Q: The target is an N-acetyltransferase from an unclassified Campylobacter, or possibly one domain of it: MGEKIHFNTDKASIVFESKRTYARLLTQSDFKALHEILSDERVMYNWGHGFSEAESKEWLLFQMQCFKLDGFCKFGVFNKTSQALMGCVGLNYEFIRLNNAFKERIVELGYIFSTQFWGQNYAFESTKACCEYAFNILNLKQIYALISADNTASIKLAKKLGMQEIGKNTLEKNELVFKLEHTKEK

The starting design is a 91-residue minibinder: RDEERERRLREALKKIEEKLSEKGIPFSALIQEYVFKFMRRAFDDDDDDDDDDELIFMEKNKERFLQYMQVFVDPEGAEIVYEIIKEVLSE

Predicted complex (target, then binder):
């Protein structure tokens, strides 16, 4: 009875993929696996708490609405071998203000991964694929990462992706702004 | 100055929660965080203010805000939340 769940994952189109992972839209059938990830306070450190079931449901609905309105959102990231939901990687609109300049709307890259998959380069692999998707499929010219100055792991990841620190977001407390520009050849 | 702006925003959020409670509209932690971020971006009036940045931001983003919020509280509730934010930020 509980063994049939994985056969229905083929209905959602793959949005981007890497060597070991693929990304697709989350659906209601992913909720239990998603909630296990979002309820972990270590994973949700930047939100200040692990999510309740109600909060996880609201988050999922919010991402579905983002995709409907914007054409992108946080996607579910799955292991190609086990088909397990590993986390989320994606893009959202956000606002920043650099050095008291104008408020500007940017596309932010973000990720959330289950602790089971930390330290195995999955976050880098999947976020790199997301950057390529953003540049080559969505035709974005640049993307950003907004990272608490306390979050050394995310800062290291942003630098490994080739992102450049360009300042602080004065709309938020203690938030660094990183930028990655798409460079086309020929 | 950043401390004062943060205090004003938290005070505004508390007023919004009270007004929503009076109308029987639920205000979950995730919705509160979204409202707080929305206000923070709109409420920034430090300097170089080209007139009413917060009002201009709110009007430009009203339809998106309503579309997102109505997923959580229904269309009528979303309008009520938006108008309460506008009311509190205009104080």
């Amino acid at each position: 009875m509980g063994e049939k769940i994985h056969f229905n994952t083929d209905k959602a189109s793959i949005v981007f993929e890497s060597k070991r992972t693929y990304a697709r839209l989350l659906t209601q059938s992913d909720f239990k696996a998603l909630h296990e990830i979002l309820s972990d306070e270590r994973v949700m450190y930047n939100w200040g708490h692990g999510f309740s079931e109600a909060e996880s449901k609201e988050w999922l609905l919010f991402q579905m609405q983002c995709f409907k309105l914007d054409g992108f959102c946080k996607f579910g990231v799955f292991n190609k071998t086990s088909q397990a939901l590993m986390g989320c990687v994606g893009l959202n609109y956000e606002f920043i203000r650099l050095n008291n300049a104008f408020k500007e709307r940017i596309v932010e890259l973000g990720y959330i991964f289950s602790t089971q998959f930390w330290g195995q380069n999955y976050a880098f692999e999947s976020t790199k694929a997301c950057c390529e998707y953003a540049f080559n499929i969505l035709n974005l010219k640049q993307i950003y990462a907004l990272i608490s100055a306390d979050n050394t792991a995310s800062i290291k990841l942003a630098k490994k992706l080739g992102m450049q620190e360009i300042g602080k977001n004065t709309l938020e407390k203690n938030e660094l702004v990183f930028k990655l520009e798409h460079t086309k050849e020929k | 100055r950043d401390e004062e702006r943060e205090r004003r925003l938290r005070e505004a959020l508390k007023k919004i929660e009270e007004k929503l409670s009076e109308k029987g509209i639920p205000f979950s932690a995730l919705i509160q965080e979204y409202v707080f971020k929305f206000m923070r971006r709109a409420f920034d009036d430090d300097d170089d203010d080209d007139d009413d940045d917060e009002l201009i931001f709110m009007e430009k983003n009203k339809e998106r805000f309503l579309q997102y919020m109505q997923v959580f509280v229904d269309p009528e509730g979303a309008e009520i939340v938006y108008e309460i934010i506008k009311e509190v930020l205009s104080e």

Where does it sit on the target?

A: Its second and third helices lie against a helical patch that includes target Trp47, Glu58, Phe62 and Asp70. It also reaches the target's strands around Phe95 and loops around Lys103 and Glu172. All structures and binding effects here, however believable, are computed rather than measured.

Q: Call the best design so far the template. The first mutant is D2R/R41A. Binder Asp2 has no steady contact, while Arg41 forms a salt bridge with target Glu94, rests on Phe95 and makes a backbone hydrogen bond to Lys103. Suppose both mutations are present. Is this a poorer binder?

A: No, it is predicted to be a better one, and becomes the template. Ala41 keeps the target Phe95 and Lys103 contacts without the salt bridge, and Arg2 finds no steady partner. Elsewhere, binder Asp46 pairs with target Arg97. A smaller residue 41 may let the helix settle, but neither mutation can be credited alone.

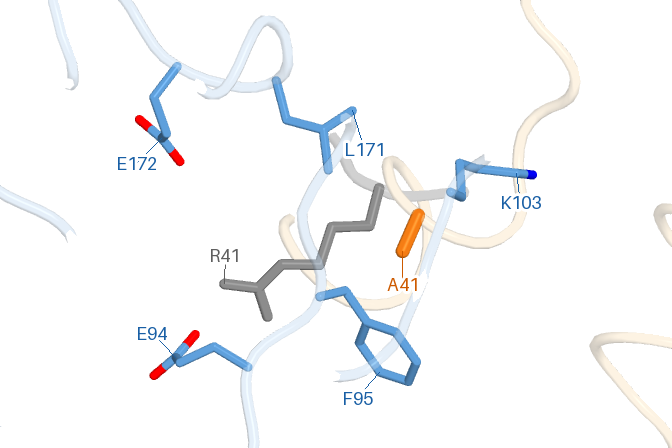
R41A near target Glu94, Phe95 and Lys103, with the old side chain gray, the new one orange and target residues blue. These views use one predicted model apiece and draw its polar contacts as dashes; the text counts only contacts that most of the models share.

Q: Binder Tyr34 touches target Phe62. Binder Tyr68 lies against target Phe62, Gln65, Cys66 and Leu69 and hydrogen-bonds to Asp70. Any binding penalty from Y34F/Y68A?

A: Yes, a large predicted penalty, so the template stays. The mutant cannot be placed on the target with confidence. Losing the well-connected Tyr68 ring is the likelier cause, though Y34F may contribute.

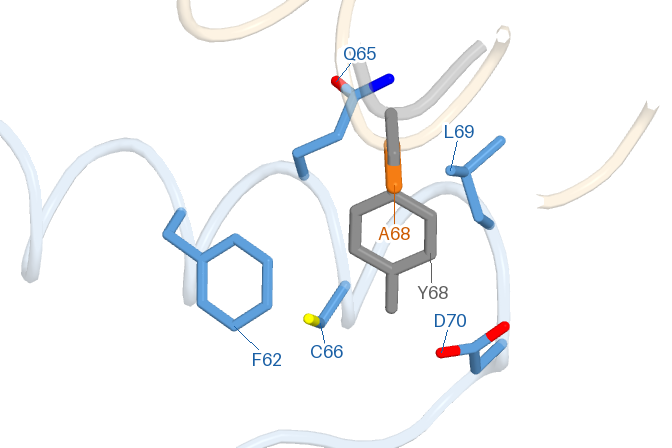
Y68A beside target Phe62, Gln65, Cys66, Leu69 and Asp70.

Q: Would Y68K, replacing that same ring and its bond to target Asp70, strengthen the grip?

A: No, it weakens the modelled grip and is dropped. Lys68 forms a salt bridge with target Asp70 and still meets Cys66 and Leu69, but loses Phe62 and Gln65. A charge pair apparently cannot replace the ring's broad packing.

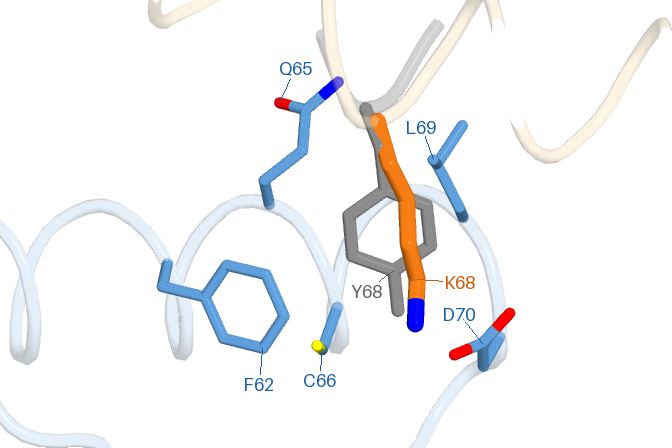
Y68K beside target Phe62, Gln65, Cys66, Leu69 and Asp70.

Q: In the template, binder Arg40 leans on target Leu171. True or false: R40K would outperform the template.

A: True, it is predicted to, and it is carried forward. Lys40 trades that contact for a salt bridge with target Glu172, while binder Asp46 loses its bridge to target Arg97. The shorter lysine may place its charge better against this loop.

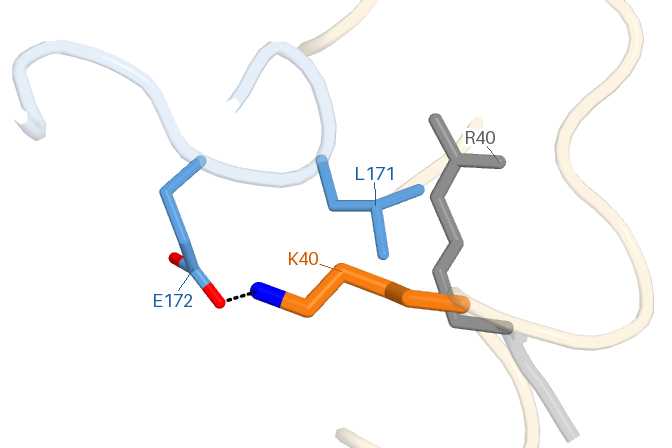
R40K with target Leu171 and Glu172.

Q: Binder Asp44 touches target Leu171 and Arg97, holding the latter by a salt bridge and a backbone hydrogen bond. Binder Asp45 only grazes that arginine. What is the verdict on D44G/D45A?

A: Neutral; predicted binding is flat, and the template stands. Gly44 retains just the backbone bond, Ala45 meets target Phe102, and binder Lys60 pairs with target Glu104. Gains and losses may cancel.

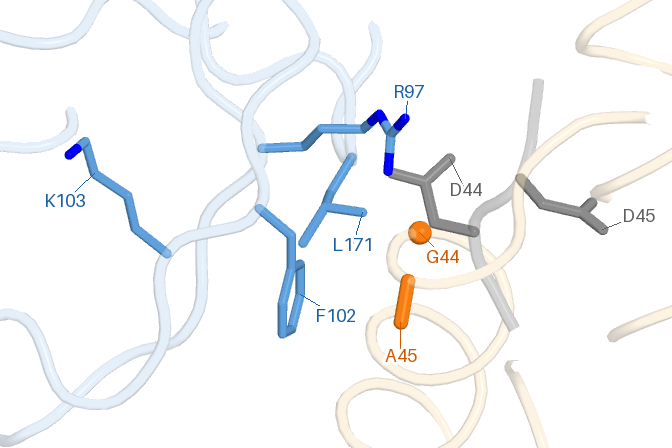
D44G/D45A near target Arg97, Phe102, Lys103 and Leu171.

Q: Binder Glu33 has no lasting contact with the target. Suppose E33H is present. Does binding get poorer?

A: No, it is expected to get better, and this mutant becomes the template. His33 rests against target Trp47, and binder Leu30 picks up target Glu55. The histidine ring probably offers the tryptophan a flat surface that a carboxylate cannot.

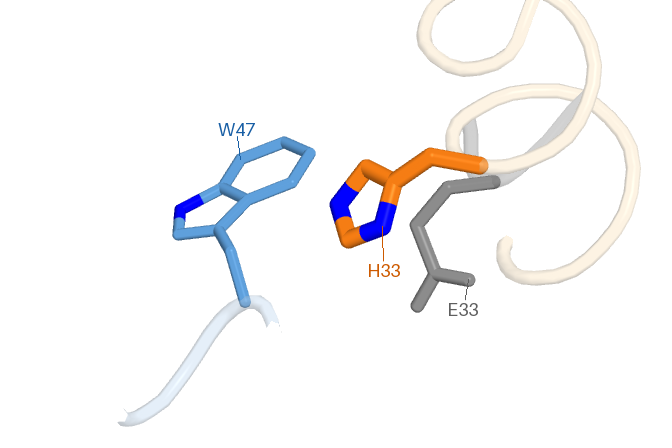
E33H beside target Trp47.

Q: Binder Arg2 now hydrogen-bonds to the backbone of target Thr170. Any penalty from R2W?

A: None; it is a predicted bonus, and is kept. Trp2 spreads across target Thr170, Leu171, Glu172 and Lys173, although binder Asp44 loses its salt bridge to target Arg97. Covering this loop with a large ring seems worth more than the hydrogen bond.

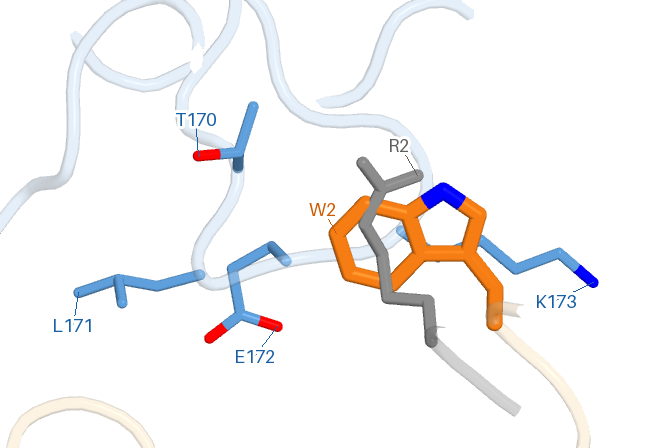
R2W with target Thr170, Leu171, Glu172 and Lys173.

Q: Binder Phe72 sits against target Glu58 and Phe62. Would F72Y tighten the binder's hold?

A: No, it greatly weakens the computed hold, so Phe72 stays. Tyr72 touches the same residues, and binder Leu30 loses target Glu55, which hardly explains so large a drop. Perhaps the added hydroxyl is shielded from water without gaining a partner.

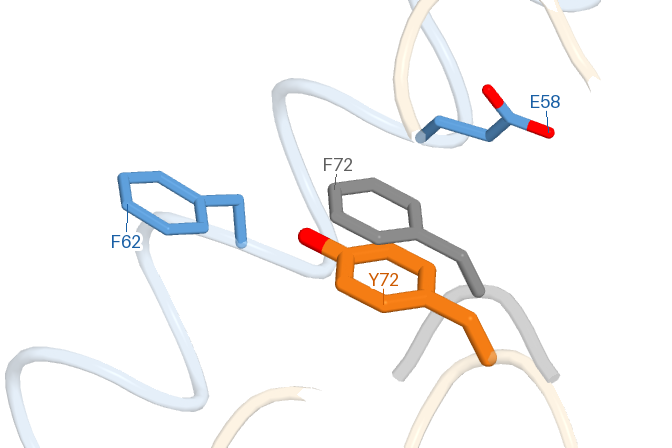
F72Y against target Glu58 and Phe62.

Q: Binder Ala42 makes a backbone hydrogen bond to target Lys103. True or false: A42K would bind better than the template.

A: False, it is predicted to fall far short, and is discarded. Lys42 only brushes target Lys103, and the backbone bond is gone. A long, positive side chain near another lysine may prevent the close approach that bond needs.

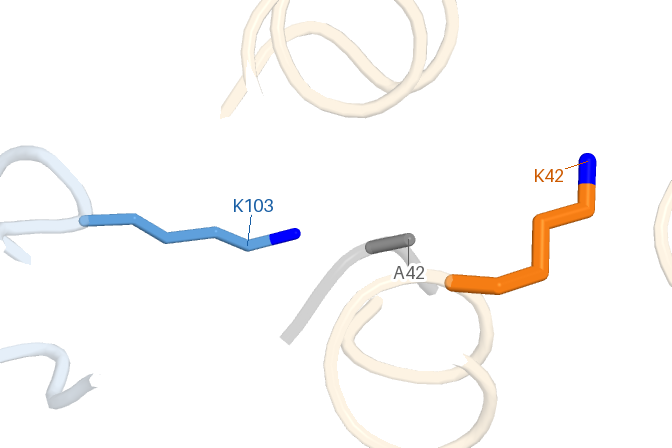
A42K beside target Lys103.

Q: Binder Arg5 lies on target Leu171 and hydrogen-bonds to its backbone, while binder Asp44 now has no stable contact. What verdict would you give R5Y/D44G?

A: Unfavourable; predicted binding goes down, and neither is kept. Tyr5 scarcely reaches target Leu171, and Gly44 only skims target Arg97 and Lys103. Losing the arginine's hold on the loop is a plausible cause, but the glycine could share the blame.

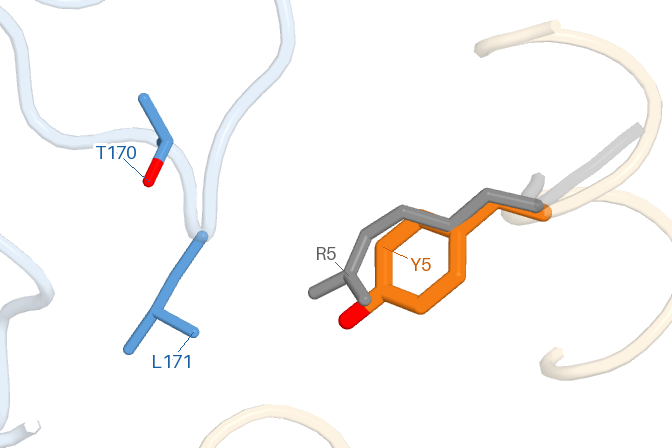
R5Y near target Thr170 and Leu171.

Q: Binder Ile31 makes no steady target contact. Suppose it carries I31F. Is the mutant a poorer binder?

A: No, a better one by prediction, and it is the new template. Phe31 has no steady target contact either, while binder Val71 gains target Phe62 and binder Leu30 loses target Glu55. The contacts leave the gain unexplained; the ring might adjust how the binder's own helices pack.

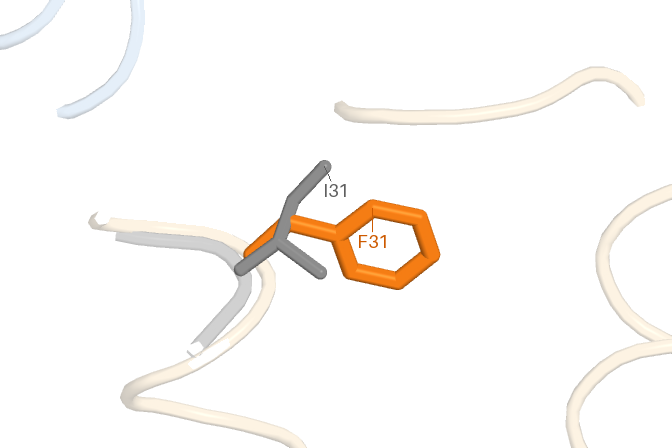
I31F, with no target residue close enough to be drawn.

Q: Binder Gln67 makes a backbone hydrogen bond to target Gln65 and touches Leu69. Does Q67D carry a penalty?

A: None is predicted, and no bonus either, so Gln67 remains. Asp67 makes the same contacts, which presumably depend little on the tip of the side chain.

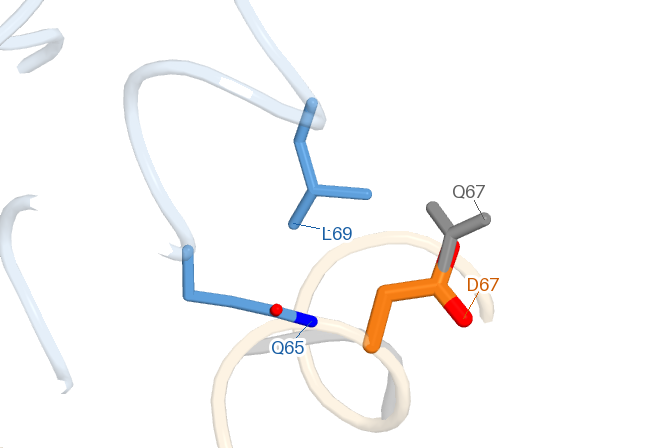
Q67D with target Gln65 and Leu69.

Q: Back to binder Phe72, on target Glu58 and Phe62. Would F72I strengthen the grip?

A: No, the modelled grip weakens, and the template is unchanged. Ile72 keeps target Glu58 but loses Phe62. Binder Val71 also loses that ring, though binder Met69 reaches it. A shorter, branched side chain likely cannot reproduce the ring-to-ring fit.

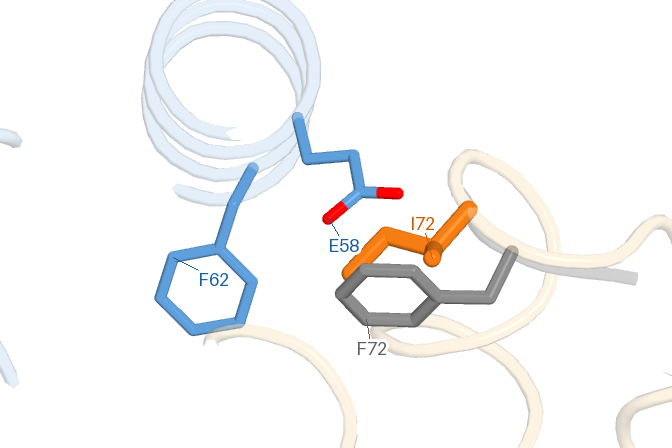
F72I near target Glu58 and Phe62.

Q: Binder Asp45, in a loop, has no regular partner on the target. True or false: D45G would outperform the template.

A: False, the two are expected to tie, and the template stays. Gly45 is likewise unengaged. Binder Trp2 loses target Leu171 and binder Phe43 loses its backbone bond to target Lys103, apparently at little cost.

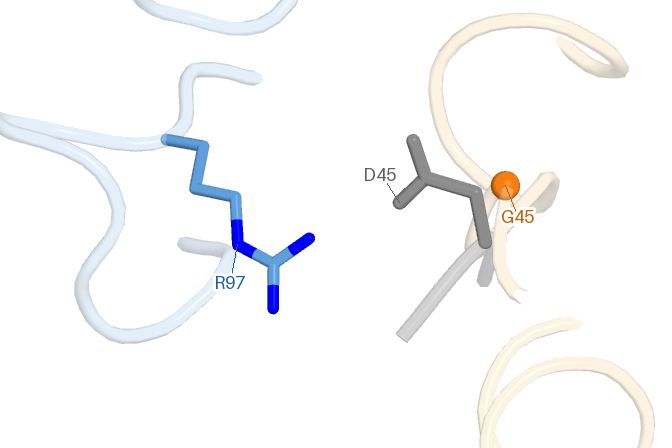
D45G near target Arg97.

Q: Binder Val71 nestles among target Leu61, Phe62 and Gln65. Your verdict on V71F?

A: Strongly unfavourable; computed binding drops sharply, so Val71 stays. Phe71 keeps those contacts and adds target Glu58. However, binder Leu30 shifts from target Phe51 and Trp59 to Phe62, and binder Tyr68 stops packing against target Asp70. The bulky ring probably pushes the surrounding interface out of position.

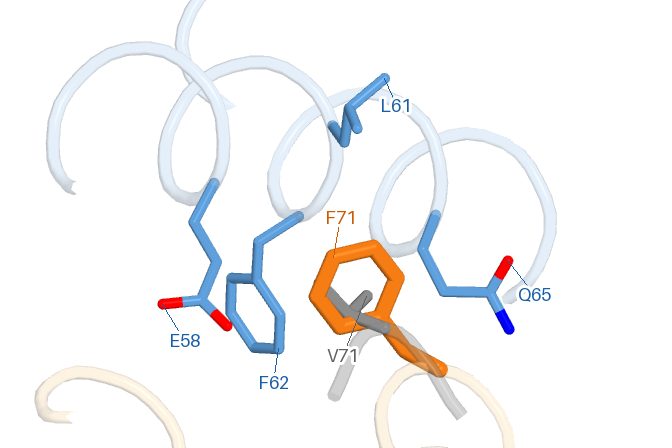
V71F among target Glu58, Leu61, Phe62 and Gln65.

Q: Binder Asp47 is another loop residue without a steady contact. Suppose D47V is present. Does binding suffer?

A: No, it is predicted to be about as good as before, and the mutation is not adopted. Val47 does not engage the target either, which likely explains the indifference.

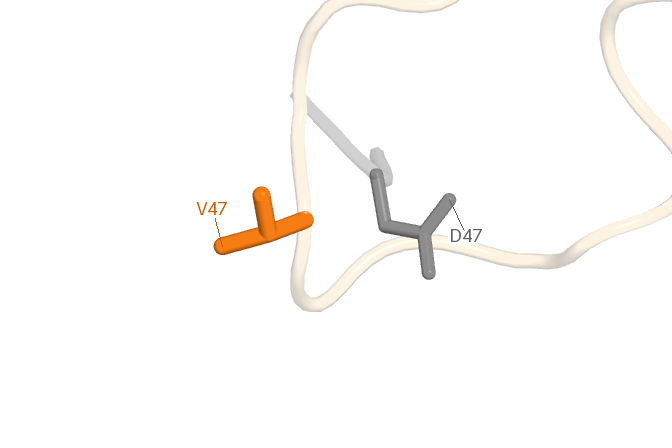
D47V, with the old binder laid onto the new pose and no target residue near enough to draw.

Q: Binder Leu30 touches target Trp47, Phe51, Glu58 and Trp59. Any penalty from L30V?

A: Neither a penalty nor a bonus is predicted, and Leu30 stays. Val30 meets only target Glu55 and Glu58, but binder Tyr34 now reaches target Trp47, which may offset the lost aromatic contacts.

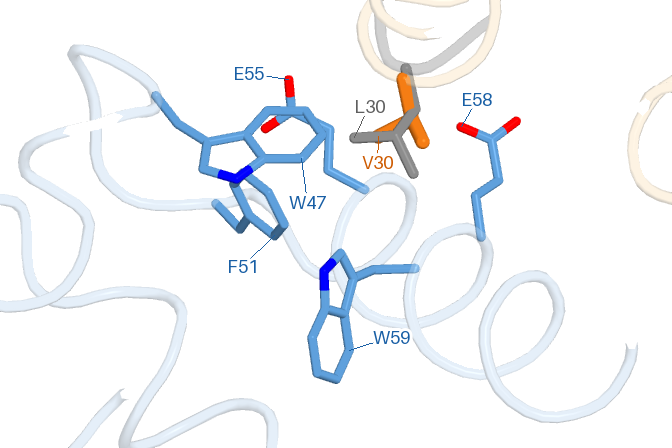
L30V with target Trp47, Phe51, Glu55, Glu58 and Trp59.

Q: Binder Ala41 rests on target Phe95 and makes a backbone hydrogen bond to Lys103. Would A41S strengthen binding?

A: No, modelled binding stays roughly where it is, and Ala41 is retained. Ser41 preserves those contacts, suggesting that either small side chain fits here.

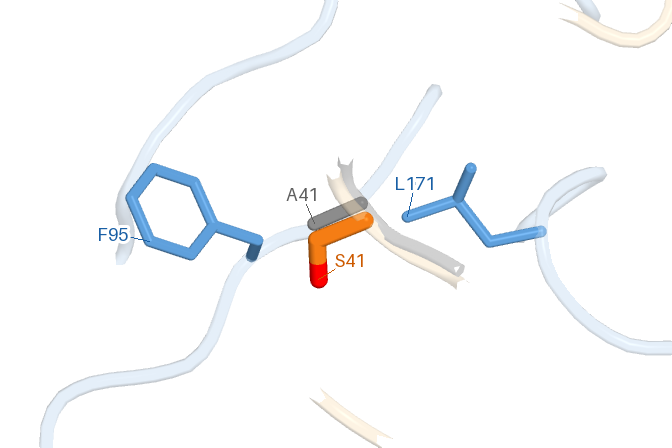
A41S near target Phe95 and Leu171.

Q: Which design comes out best overall?

A: The template carrying D2W/I31F/E33H/R40K/R41A relative to the start. It is predicted to bind far better than the starting design, with a confidently modelled interface. Its sequence is: RWEERERRLREALKKIEEKLSEKGIPFSALFQHYVFKFMKAAFDDDDDDDDDDELIFMEKNKERFLQYMQVFVDPEGAEIVYEIIKEVLSE

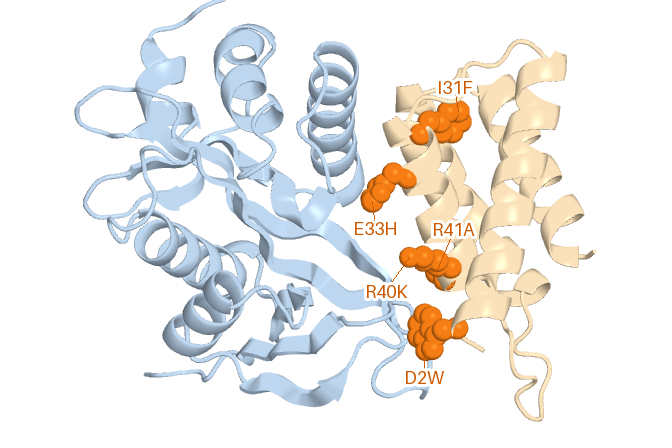
The whole final complex, with the target pale blue, the binder pale orange and side chains that differ from the start as orange spheres.

Q: What does this target want from a binder?

A: The predictions favour a closely fitted, largely hydrophobic cluster around target Phe62. On the binder, that means tyrosine at 68, to pack and reach target Asp70, a compact valine at 71 and phenylalanine at 72. Lysine at 68, a bulky ring at 71, and tyrosine or isoleucine at 72 are best avoided.

Along the target's loop from Thr170 to Lys173, they favour tryptophan at binder position 2, lysine at 40 and probably arginine at 5. Near target Phe95 and Lys103, small side chains appear to suit the backbone bonds: alanine or serine at binder 41, and alanine rather than lysine at 42. Histidine at binder 33 adds packing against target Trp47, and phenylalanine at binder 31 seems to help indirectly.

Binder position 30 accepts leucine or valine, 67 accepts glutamine or aspartate, and the acidic side chains at 45 and 47 each look dispensable for predicted binding.